Interface mutations in a minibinder against an alphaproteobacterial carbonic anhydrase

The surface covered by this 64-residue minibinder spanned strands and loops of a carbonic anhydrase from Alphaproteobacteria, including its N-terminal segment, and mixed nonpolar patches with charged side chains. All structures and effects on binding were computed, not measured.

Target sequence: MNITFDRRRALKLIAGSGVTCATCVALGQAHAAEKKGHGAPAPAPAAAPAAEASAHGGPGAWSYEGASSPEHWGELSPGFKSCDLGVQQSPVDLSTPIQTNLGEVQIHWRSMTPAVVNNGRTIQVNTPKDNFIVLEGERFDLLQFHFHHPSEHLVSGRSHAMEVHFVHKSEAGALAVIGVFLTPGRENTALQTIWDVMPQAADATAKTGSTIRPADLLPVDRNYFRYAGSLTTPPCSEIVNWVVYRAPIEASDAQITKFAHLFPMNARPAQRLHRRFLLMGRS

Starting binder sequence: MEYDNFDFGKGPSFESVDDMIRYFLMNPEELIAIYEDFDKEERKELLEFLKEQGFDTSWLEALD

Computed backbone of the complex, before any changes:
Amino acid sequence: MNITFDRRRALKLIAGSGVTCATCVALGQAHAAEKKGHGAPAPAPAAAPAAEASAHGGPGAWSYEGASSPEHWGELSPGFKSCDLGVQQSPVDLSTPIQTNLGEVQIHWRSMTPAVVNNGRTIQVNTPKDNFIVLEGERFDLLQFHFHHPSEHLVSGRSHAMEVHFVHKSEAGALAVIGVFLTPGRENTALQTIWDVMPQAADATAKTGSTIRPADLLPVDRNYFRYAGSLTTPPCSEIVNWVVYRAPIEASDAQITKFAHLFPMNARPAQRLHRRFLLMGRS
Amino acid sequence: MEYDNFDFGKGPSFESVDDMIRYFLMNPEELIAIYEDFDKEERKELLEFLKEQGFDTSWLEALD
């Protein structure tokens, strides 16, 4: 089943339905004429000019450097104003939590053979259905997880080498993101299974060669920071229930370096906490 | 709901609604471009569809 944008057909398909799927949603100018149609002329031989890597070059395109770097995100579009004006922005420095009893985060993740995507901004692992968490009595379904270098959250003013985000969505449209720090140490086997197929070019996808257990990217110590925050990328929407595990997991120097070679800096700077409660749970 | 078999070289295709959501979470500027090209009624229908999928639309509505 495919969803393909065609301006005239997308309007009809979108207008027709709120059902689970198969409606066509066209992408705008940034991806026009990508390999979506088979009515186009036959592909040229290998010497044809490659499409420019311009998926991130259109109006409102954001990045981590230059004129579209994080300090400019709120200026790139009226839709991104929360990046500048929001008072519940992420990431934050986790240095002064209120100690409290937090409930267990129930992790219901299964073994999987996921799709690994280089989206030009990170390595993203797209997860199958029937993976979820229960946070504070609410179900959040796992969509994907992805990586940052260095870490986005700070602890007492310091970053970790990397941070992984497990992005979950409720039926109501709220997000729950589990953050885990990576620090130099022993090789992580689940990470290596993903890294072995890491796509080197933007918009490339691969499947892992064997199954992984996403929970092998979680620390044994399940104490966590809990706060209300945002997406750490545009549109910086303040819809995120943040769960950041206190304890890091280990990754080898080679594993960290492999990611950093593609993405030397894809971390948003820490944002002000303002009047938010930053909690830390003990079990 | 219809399956679209034709494409005149516009945008990527998605295998599922979940893949579309994952894509637009990381490429919001492309959804902005689509939304800005739509008229008022088309925008209303797109917003309803996205909300039904549990996708936050408040930031798109800021463009109105």
């Amino acid at each position: 089943m495919n969803i393909t944008f065609d301006r005239r057909r997308a309007l009809k398909l979108i207008a027709g339905s709120g059902v689970t799927c198969a409606t066509c949603v066209a992408l705008g100018q940034a991806h026009a004429a990508e390999k979506k149609g088979h009515g186009a002329p036959a592909p040229a031989p290998a010497a044809a000019p490659a499409a420019e890597a311009s998926a991130h070059g259109g109006p409102g395109a954001w990045s981590y450097e230059g004129a579209s770097s994080p300090e400019h995100w709120g200026e790139l579009s009226p839709g991104f104003k929360s990046c500048d004006l929001g008072v519940q922005q992420s990431p934050v420095d986790l240095s002064t939590p209120i100690q409290t009893n937090l409930g267990e985060v129930q992790i219901h993740w299964r073994s999987m053979t996921p799709a690994v995507v280089n989206n030009g901004r990170t390595i993203q692992v797209n997860t199958p259905k029937d993976n979820f968490i229960v946070l504070e009595g609410e179900r959040f379904d796992l969509l994907q997880f992805h990586f940052h270098h260095p870490s986005e959250h700070l602890v007492s003013g310091r970053s970790h080498a990397m941070e992984v985000h497990f992005v979950h969505k409720s039926e109501a449209g709220a997000l729950a993101v589990i953050g885990v720090f990576l620090t130099p140490g022993r090789e992580n086997t689940a990470l290596q299974t993903i890294w072995d197929v890491m796509p080197q070019a933007a918009d490339a996808t691969a499947k892992t060669g064997s199954t992984i257990r996403p929970a092998d990217l979680l620390p044994v110590d399940r104490n966590y920071f809990r706060y209300a925050g945002s997406l750490t990328t545009p549109p910086c929407s303040e819809i995120v229930n943040w769960v950041v595990y206190r304890a890091p997991i280990e990754a080898s120097d080679a594993q960290i370096t492999k990611f950093a070679h593609l993405f030397p800096m894809n971390a948003r700077p820490a944002q002000r906490l303002h009047r938010r409660f930053l909690l830390m749970g003990r079990s | 709901m219809e399956y679209d078999n034709f494409d005149f070289g516009k945008g990527p295709s998605f295998e599922s609604v979940d893949d579309m959501i994952r894509y637009f979470l990381m490429n919001p500027e492309e959804l902005i471009a689509i939304y800005e090209d739509f008229d008022k009624e088309e925008r209303k229908e797109l917003l309803e569809f996205l909300k039904e999928q549990g996708f936050d639309t408040s930031w798109l509505e800021a463009l109105d």

Each variant was compared with the parent sequence, the best design at that point, and its mutations were carried forward only where stated.

P28K replaced a proline in binder helix 2 that rested against target F80, P234 and P235. Engineered into the parent sequence, it was predicted to loosen binding greatly. No reliable pose emerged, probably because a long, charged lysine suited this cluster of nonpolar rings poorly.

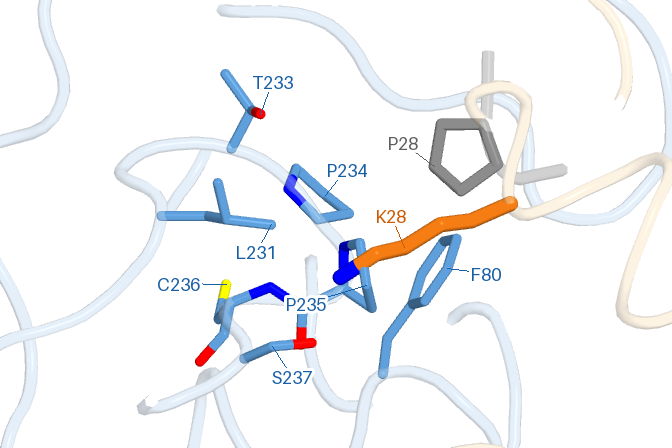
P28K laid onto the parent pose near target F80, P234 and P235, with the old side chain gray, the new one orange and target residues blue. Dashes in these pictures mark polar contacts in a single prediction; the discussion ignores those that don't recur across predictions.

I34F changed a helix 2 isoleucine that contacted target F5. The model expected binding to hold. The pose shifted and the phenylalanine still met F5, suggesting that either hydrophobic side chain could serve.

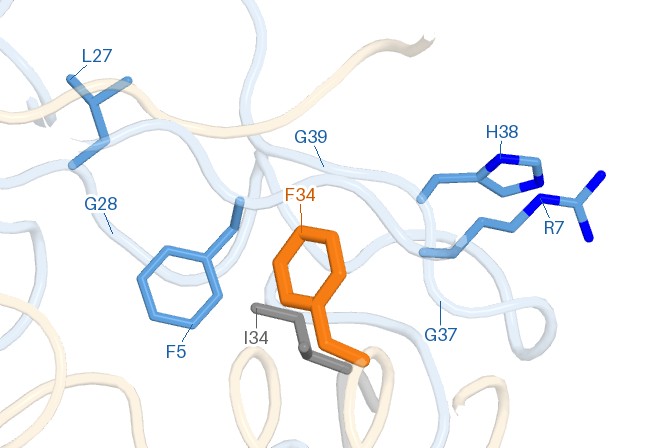
I34F with target F5, R7 and L27.

V17W enlarged a helix 1 valine that grazed target I3. The computed call was no real difference. In an adjusted pose, the tryptophan and binder F49 reached target F5, and binder F6 met target A10, but these added contacts brought no evident benefit.

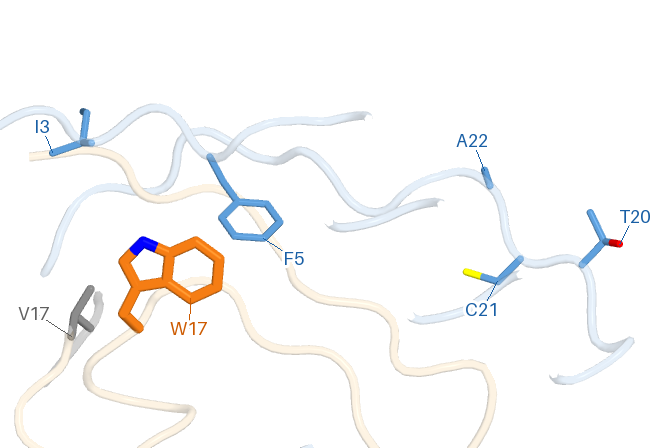
V17W with target I3 and F5.

G9V added a side chain at a loop position without a steady target partner. Applied to the parent sequence, it was modelled as binding-neutral. The pose moved and the valine lay against target G16, apparently a contact of little value.

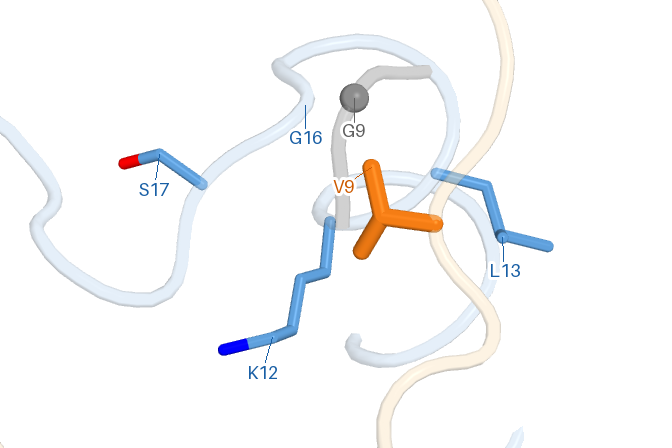
G9V near target K12, L13 and G16, with the parent laid onto the new pose.

F14Y and L46I were combined. Binder F14, in a loop, touched target L27 and shared a backbone hydrogen bond with target I3, while L46 in helix 3 had no stable contact. The pair was predicted to preserve binding. Neither new residue engaged the target in the shifted pose, so the F14 contacts seemed dispensable in this setting.

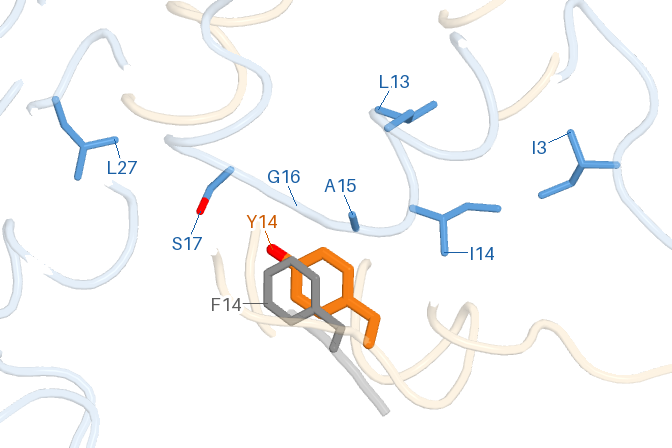
F14Y with target I3, L13 and L27.

G54A added a methyl group in the loop after helix 3, where glycine brushed target K169, E171 and G173. The model expected binding to rise sharply, and the variant became the parent sequence. The alanine only skimmed target K169 through G173, too lightly to explain the gain. It may have restricted the binder loop or encouraged the accompanying shift in pose.

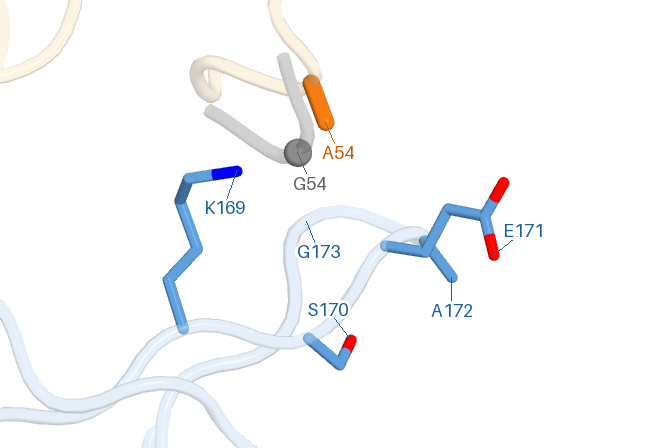
G54A beside target K169 through G173.

N27V replaced the asparagine between helices 1 and 2, which in the new parent hydrogen-bonded to target H56 and R121. The prediction was much worse binding. The binder took a different pose, with no lasting contact from the valine. A short, branched side chain plausibly gave up the polar contacts without supplying anything in their place.

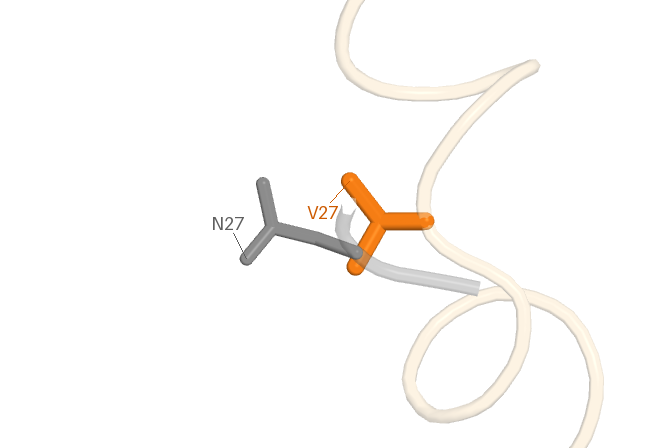
N27V, with the parent laid onto the new pose.

I34F was next paired with A54L. Binder I34 now lacked a steady partner, and A54 lightly touched target K169 through G173. Together, the mutations were computed to disfavor binding. F34 met target F5, D6 and R7, and L54 met E171, while the shifted pose gave binder P12 and F14 new contacts with the target's N-terminal segment. The earlier neutrality of I34F cast suspicion on the bulky leucine, although A54L was not tested alone.

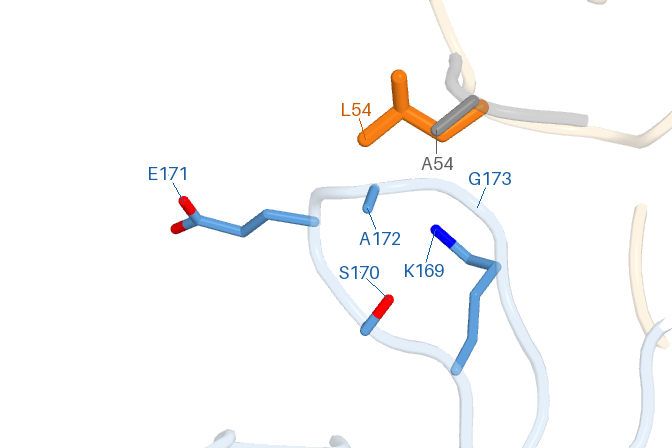
A54L beside target K169 through G173.

D19Y and E29I removed two acidic side chains. D19 in helix 1 had no regular contact, whereas E29 in helix 2 lay against target G60 and A61, hydrogen-bonded to W62 and formed a salt bridge with R121. Built into the parent sequence, they were predicted to weaken binding severely. The binder could not be placed with confidence. Isoleucine's inability to make the glutamate's polar bonds was a likely cause, though D19Y may have contributed.

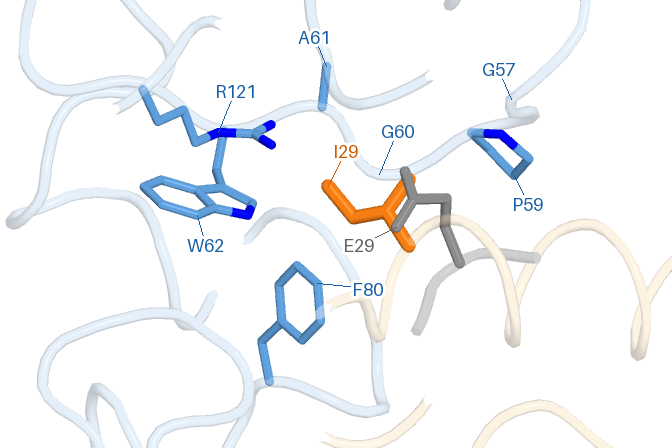
E29I with target G60, A61, W62 and R121.

Q53D altered a helix 3 glutamine whose backbone hydrogen-bonded to target K169. Binding was expected to fall steeply. That bond survived a shift in pose, so the contacts did not account for the loss. Aspartate's charge or its weaker preference for helices may have been responsible.

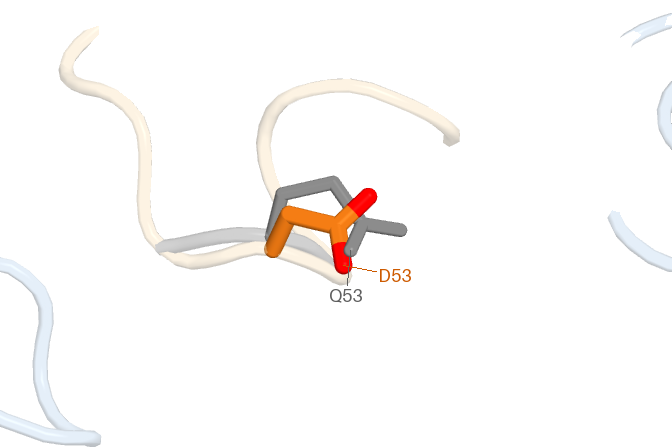
Q53D, with the parent laid onto the new pose.

E41R reversed the charge of a helix 3 residue with no consistent target contact. The modelled verdict was essentially no change. The pose shifted and the arginine only just reached target K12, consistent with a peripheral position.

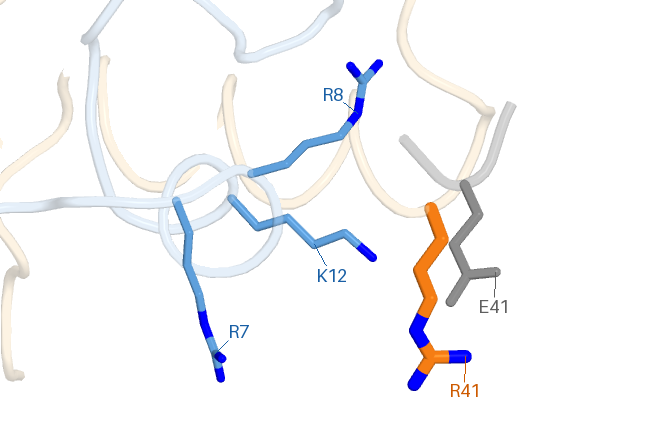
E41R with target R7, R8 and K12.

F14Q and W59T exchanged two aromatic residues for polar ones. Binder F14 now grazed target V19, and W59 in helix 4 sat against target G79 and P235. Applied together, they were predicted to disfavor binding strongly. No dependable pose was found. Threonine probably could not replace the broad face of tryptophan, but the two effects were not separated.

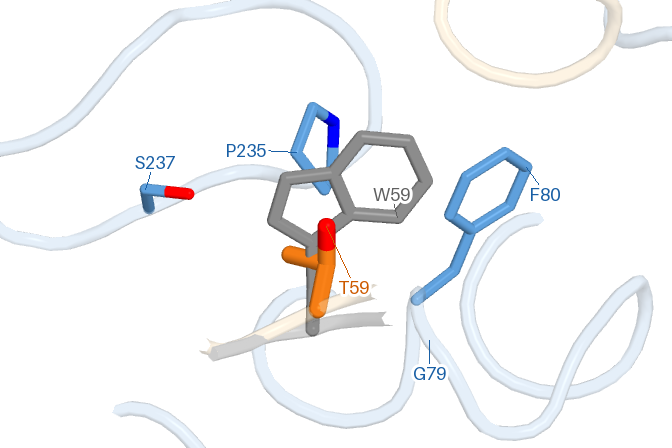
W59T with target G79, F80, P235 and S237.

F14Y was then made alone, adding a hydroxyl to the ring that brushed target V19. In this parent sequence, it loosened predicted binding. The pose moved and the tyrosine held no steady contact. So faint a lost contact explained little, and the contrast with the earlier neutral pair could have reflected either the changed parent or the absence of L46I.

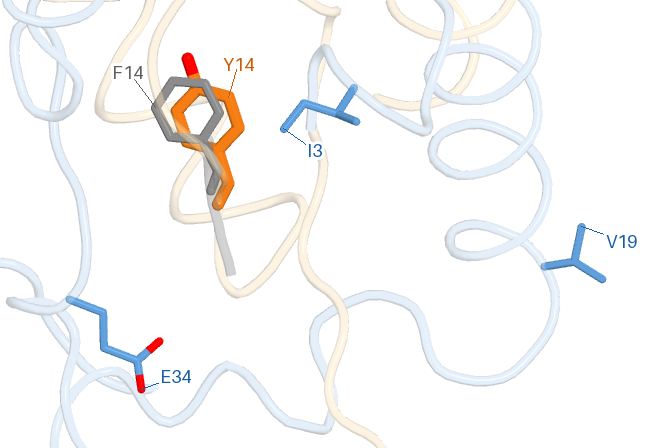
F14Y with target I3, V19 and E34.

R22H shortened a helix 1 arginine that lay along target N126, L143 and Q144 and hydrogen-bonded to the backbones of T127 and L143. The model expected binding to drop markedly. Histidine kept only the packing with L143, presumably lacking the reach and hydrogen-bond donors of arginine. In the shifted pose, binder N27 also lost its bond to target R121, and new contacts from binder D37 and F38 to target R7 did not compensate.

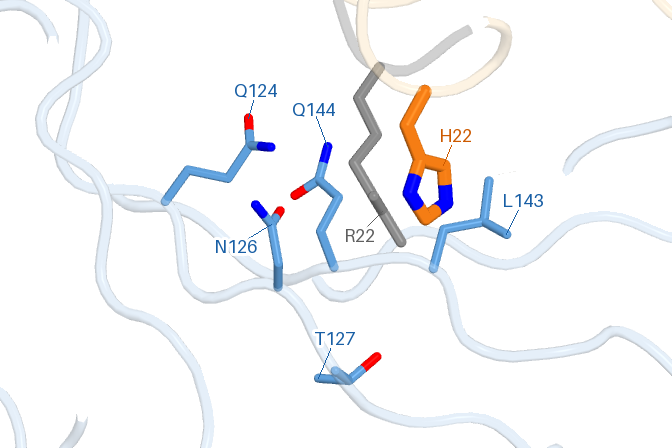
R22H with target N126, T127, L143 and Q144.

I34V trimmed the helix 2 isoleucine, which had no firm contact in this parent. The computed call was about the same. Valine likewise stayed unengaged despite a shift in pose, in keeping with a position tolerant of different hydrophobic residues.

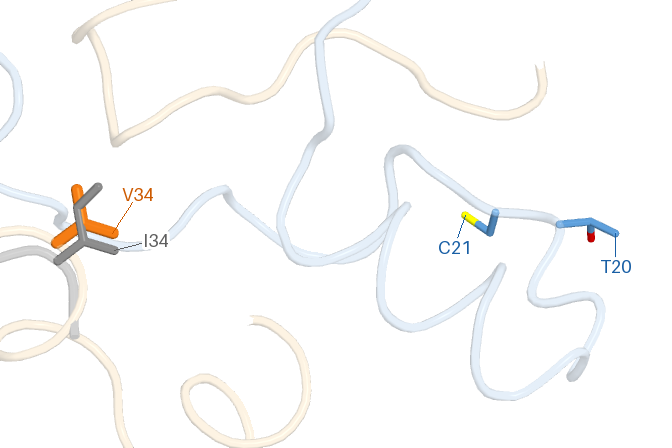
I34V with target T20 and C21.

N27F and E42Q changed the loop asparagine that bonded to target H56 and R121 and a helix 3 glutamate without a stable partner. Applied to the parent sequence, they were predicted to favor binding, and both were carried forward. F27 lay against target N119 and R121, and Q42 hydrogen-bonded to the backbone of target R7. As the pose shifted, binder S13 and F14 met target T4 and F5, respectively. Unlike valine, an aromatic ring may have offset the lost hydrogen bonds by offering arginine a flat face, but neither mutation could be credited alone.

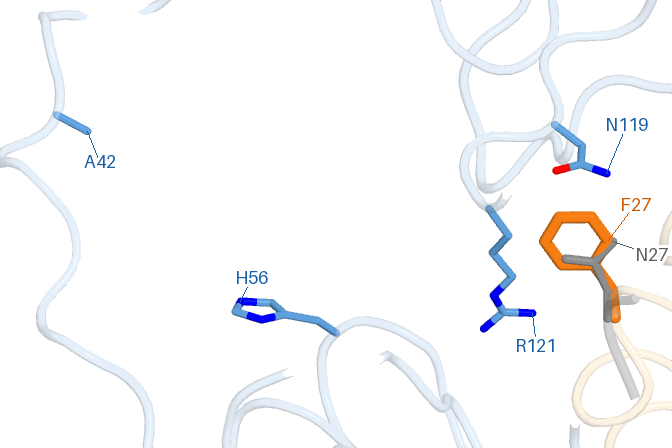
N27F with target H56, N119 and R121.

F6I replaced a phenylalanine in the binder's strand that shared a backbone hydrogen bond with target F5 and touched F5, A10 and L13. Engineered into the parent sequence, it was predicted to tighten binding and was retained. The isoleucine settled against target I3 in a shifted pose. Binder M1 met target M1 and binder Y3 met target M1 and I3, while binder S13 and F14 lost their contacts with target I3 through F5. Isoleucine's preference for strands may have helped the two N-terminal segments pair.

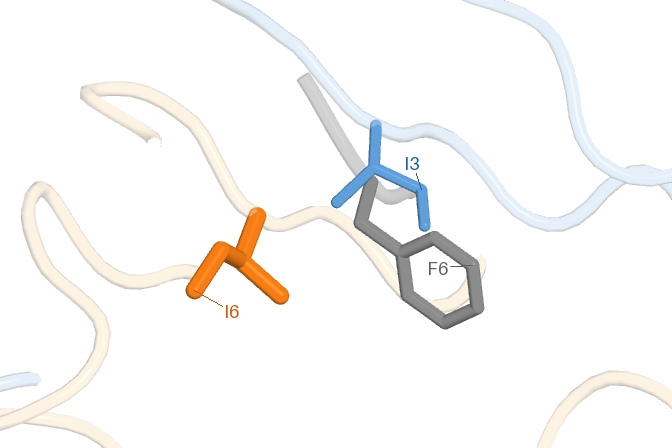
F6I near target I3, with the parent laid onto the new pose.

The best design overall carried F6I, N27F, E42Q and G54A. It ranked far above the start in predicted binding, and its interface was modelled with confidence.

Final binder sequence: MEYDNIDFGKGPSFESVDDMIRYFLMFPEELIAIYEDFDKEQRKELLEFLKEQAFDTSWLEALD

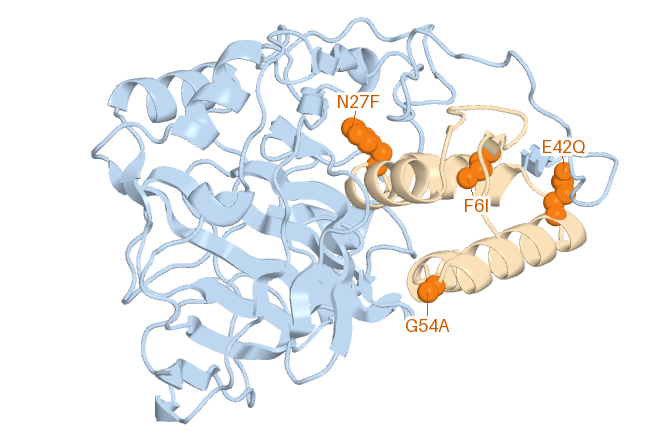
The final complex, with the target pale blue, the binder pale orange and side chains that differ from the start as orange spheres.

For this target, the predictions favored a compact, nonpolar proline at binder position 28 against target F80, P234 and P235, and a long arginine at 22 reaching the backbones of target T127 and L143. Less directly, paired mutations supported glutamate at 29 for target W62 and R121, tryptophan at 59 over target G79 and P235, and an aromatic ring at 27 beside target R121 together with glutamine at 42. Alanine was preferred at 54, as was isoleucine at 6, within a strand hydrogen-bonded to the backbones of target M1, I3 and F5.

The predictions argued against lysine at binder position 28, histidine at 22, valine at 27, aspartate at 53 and, as a lone change, tyrosine at 14, as well as the pairs that removed E29 or W59 or placed leucine at 54. Single substitutions at 9, 17, 34 and 41 mattered little, and extra contacts were not in themselves enough to improve predicted binding.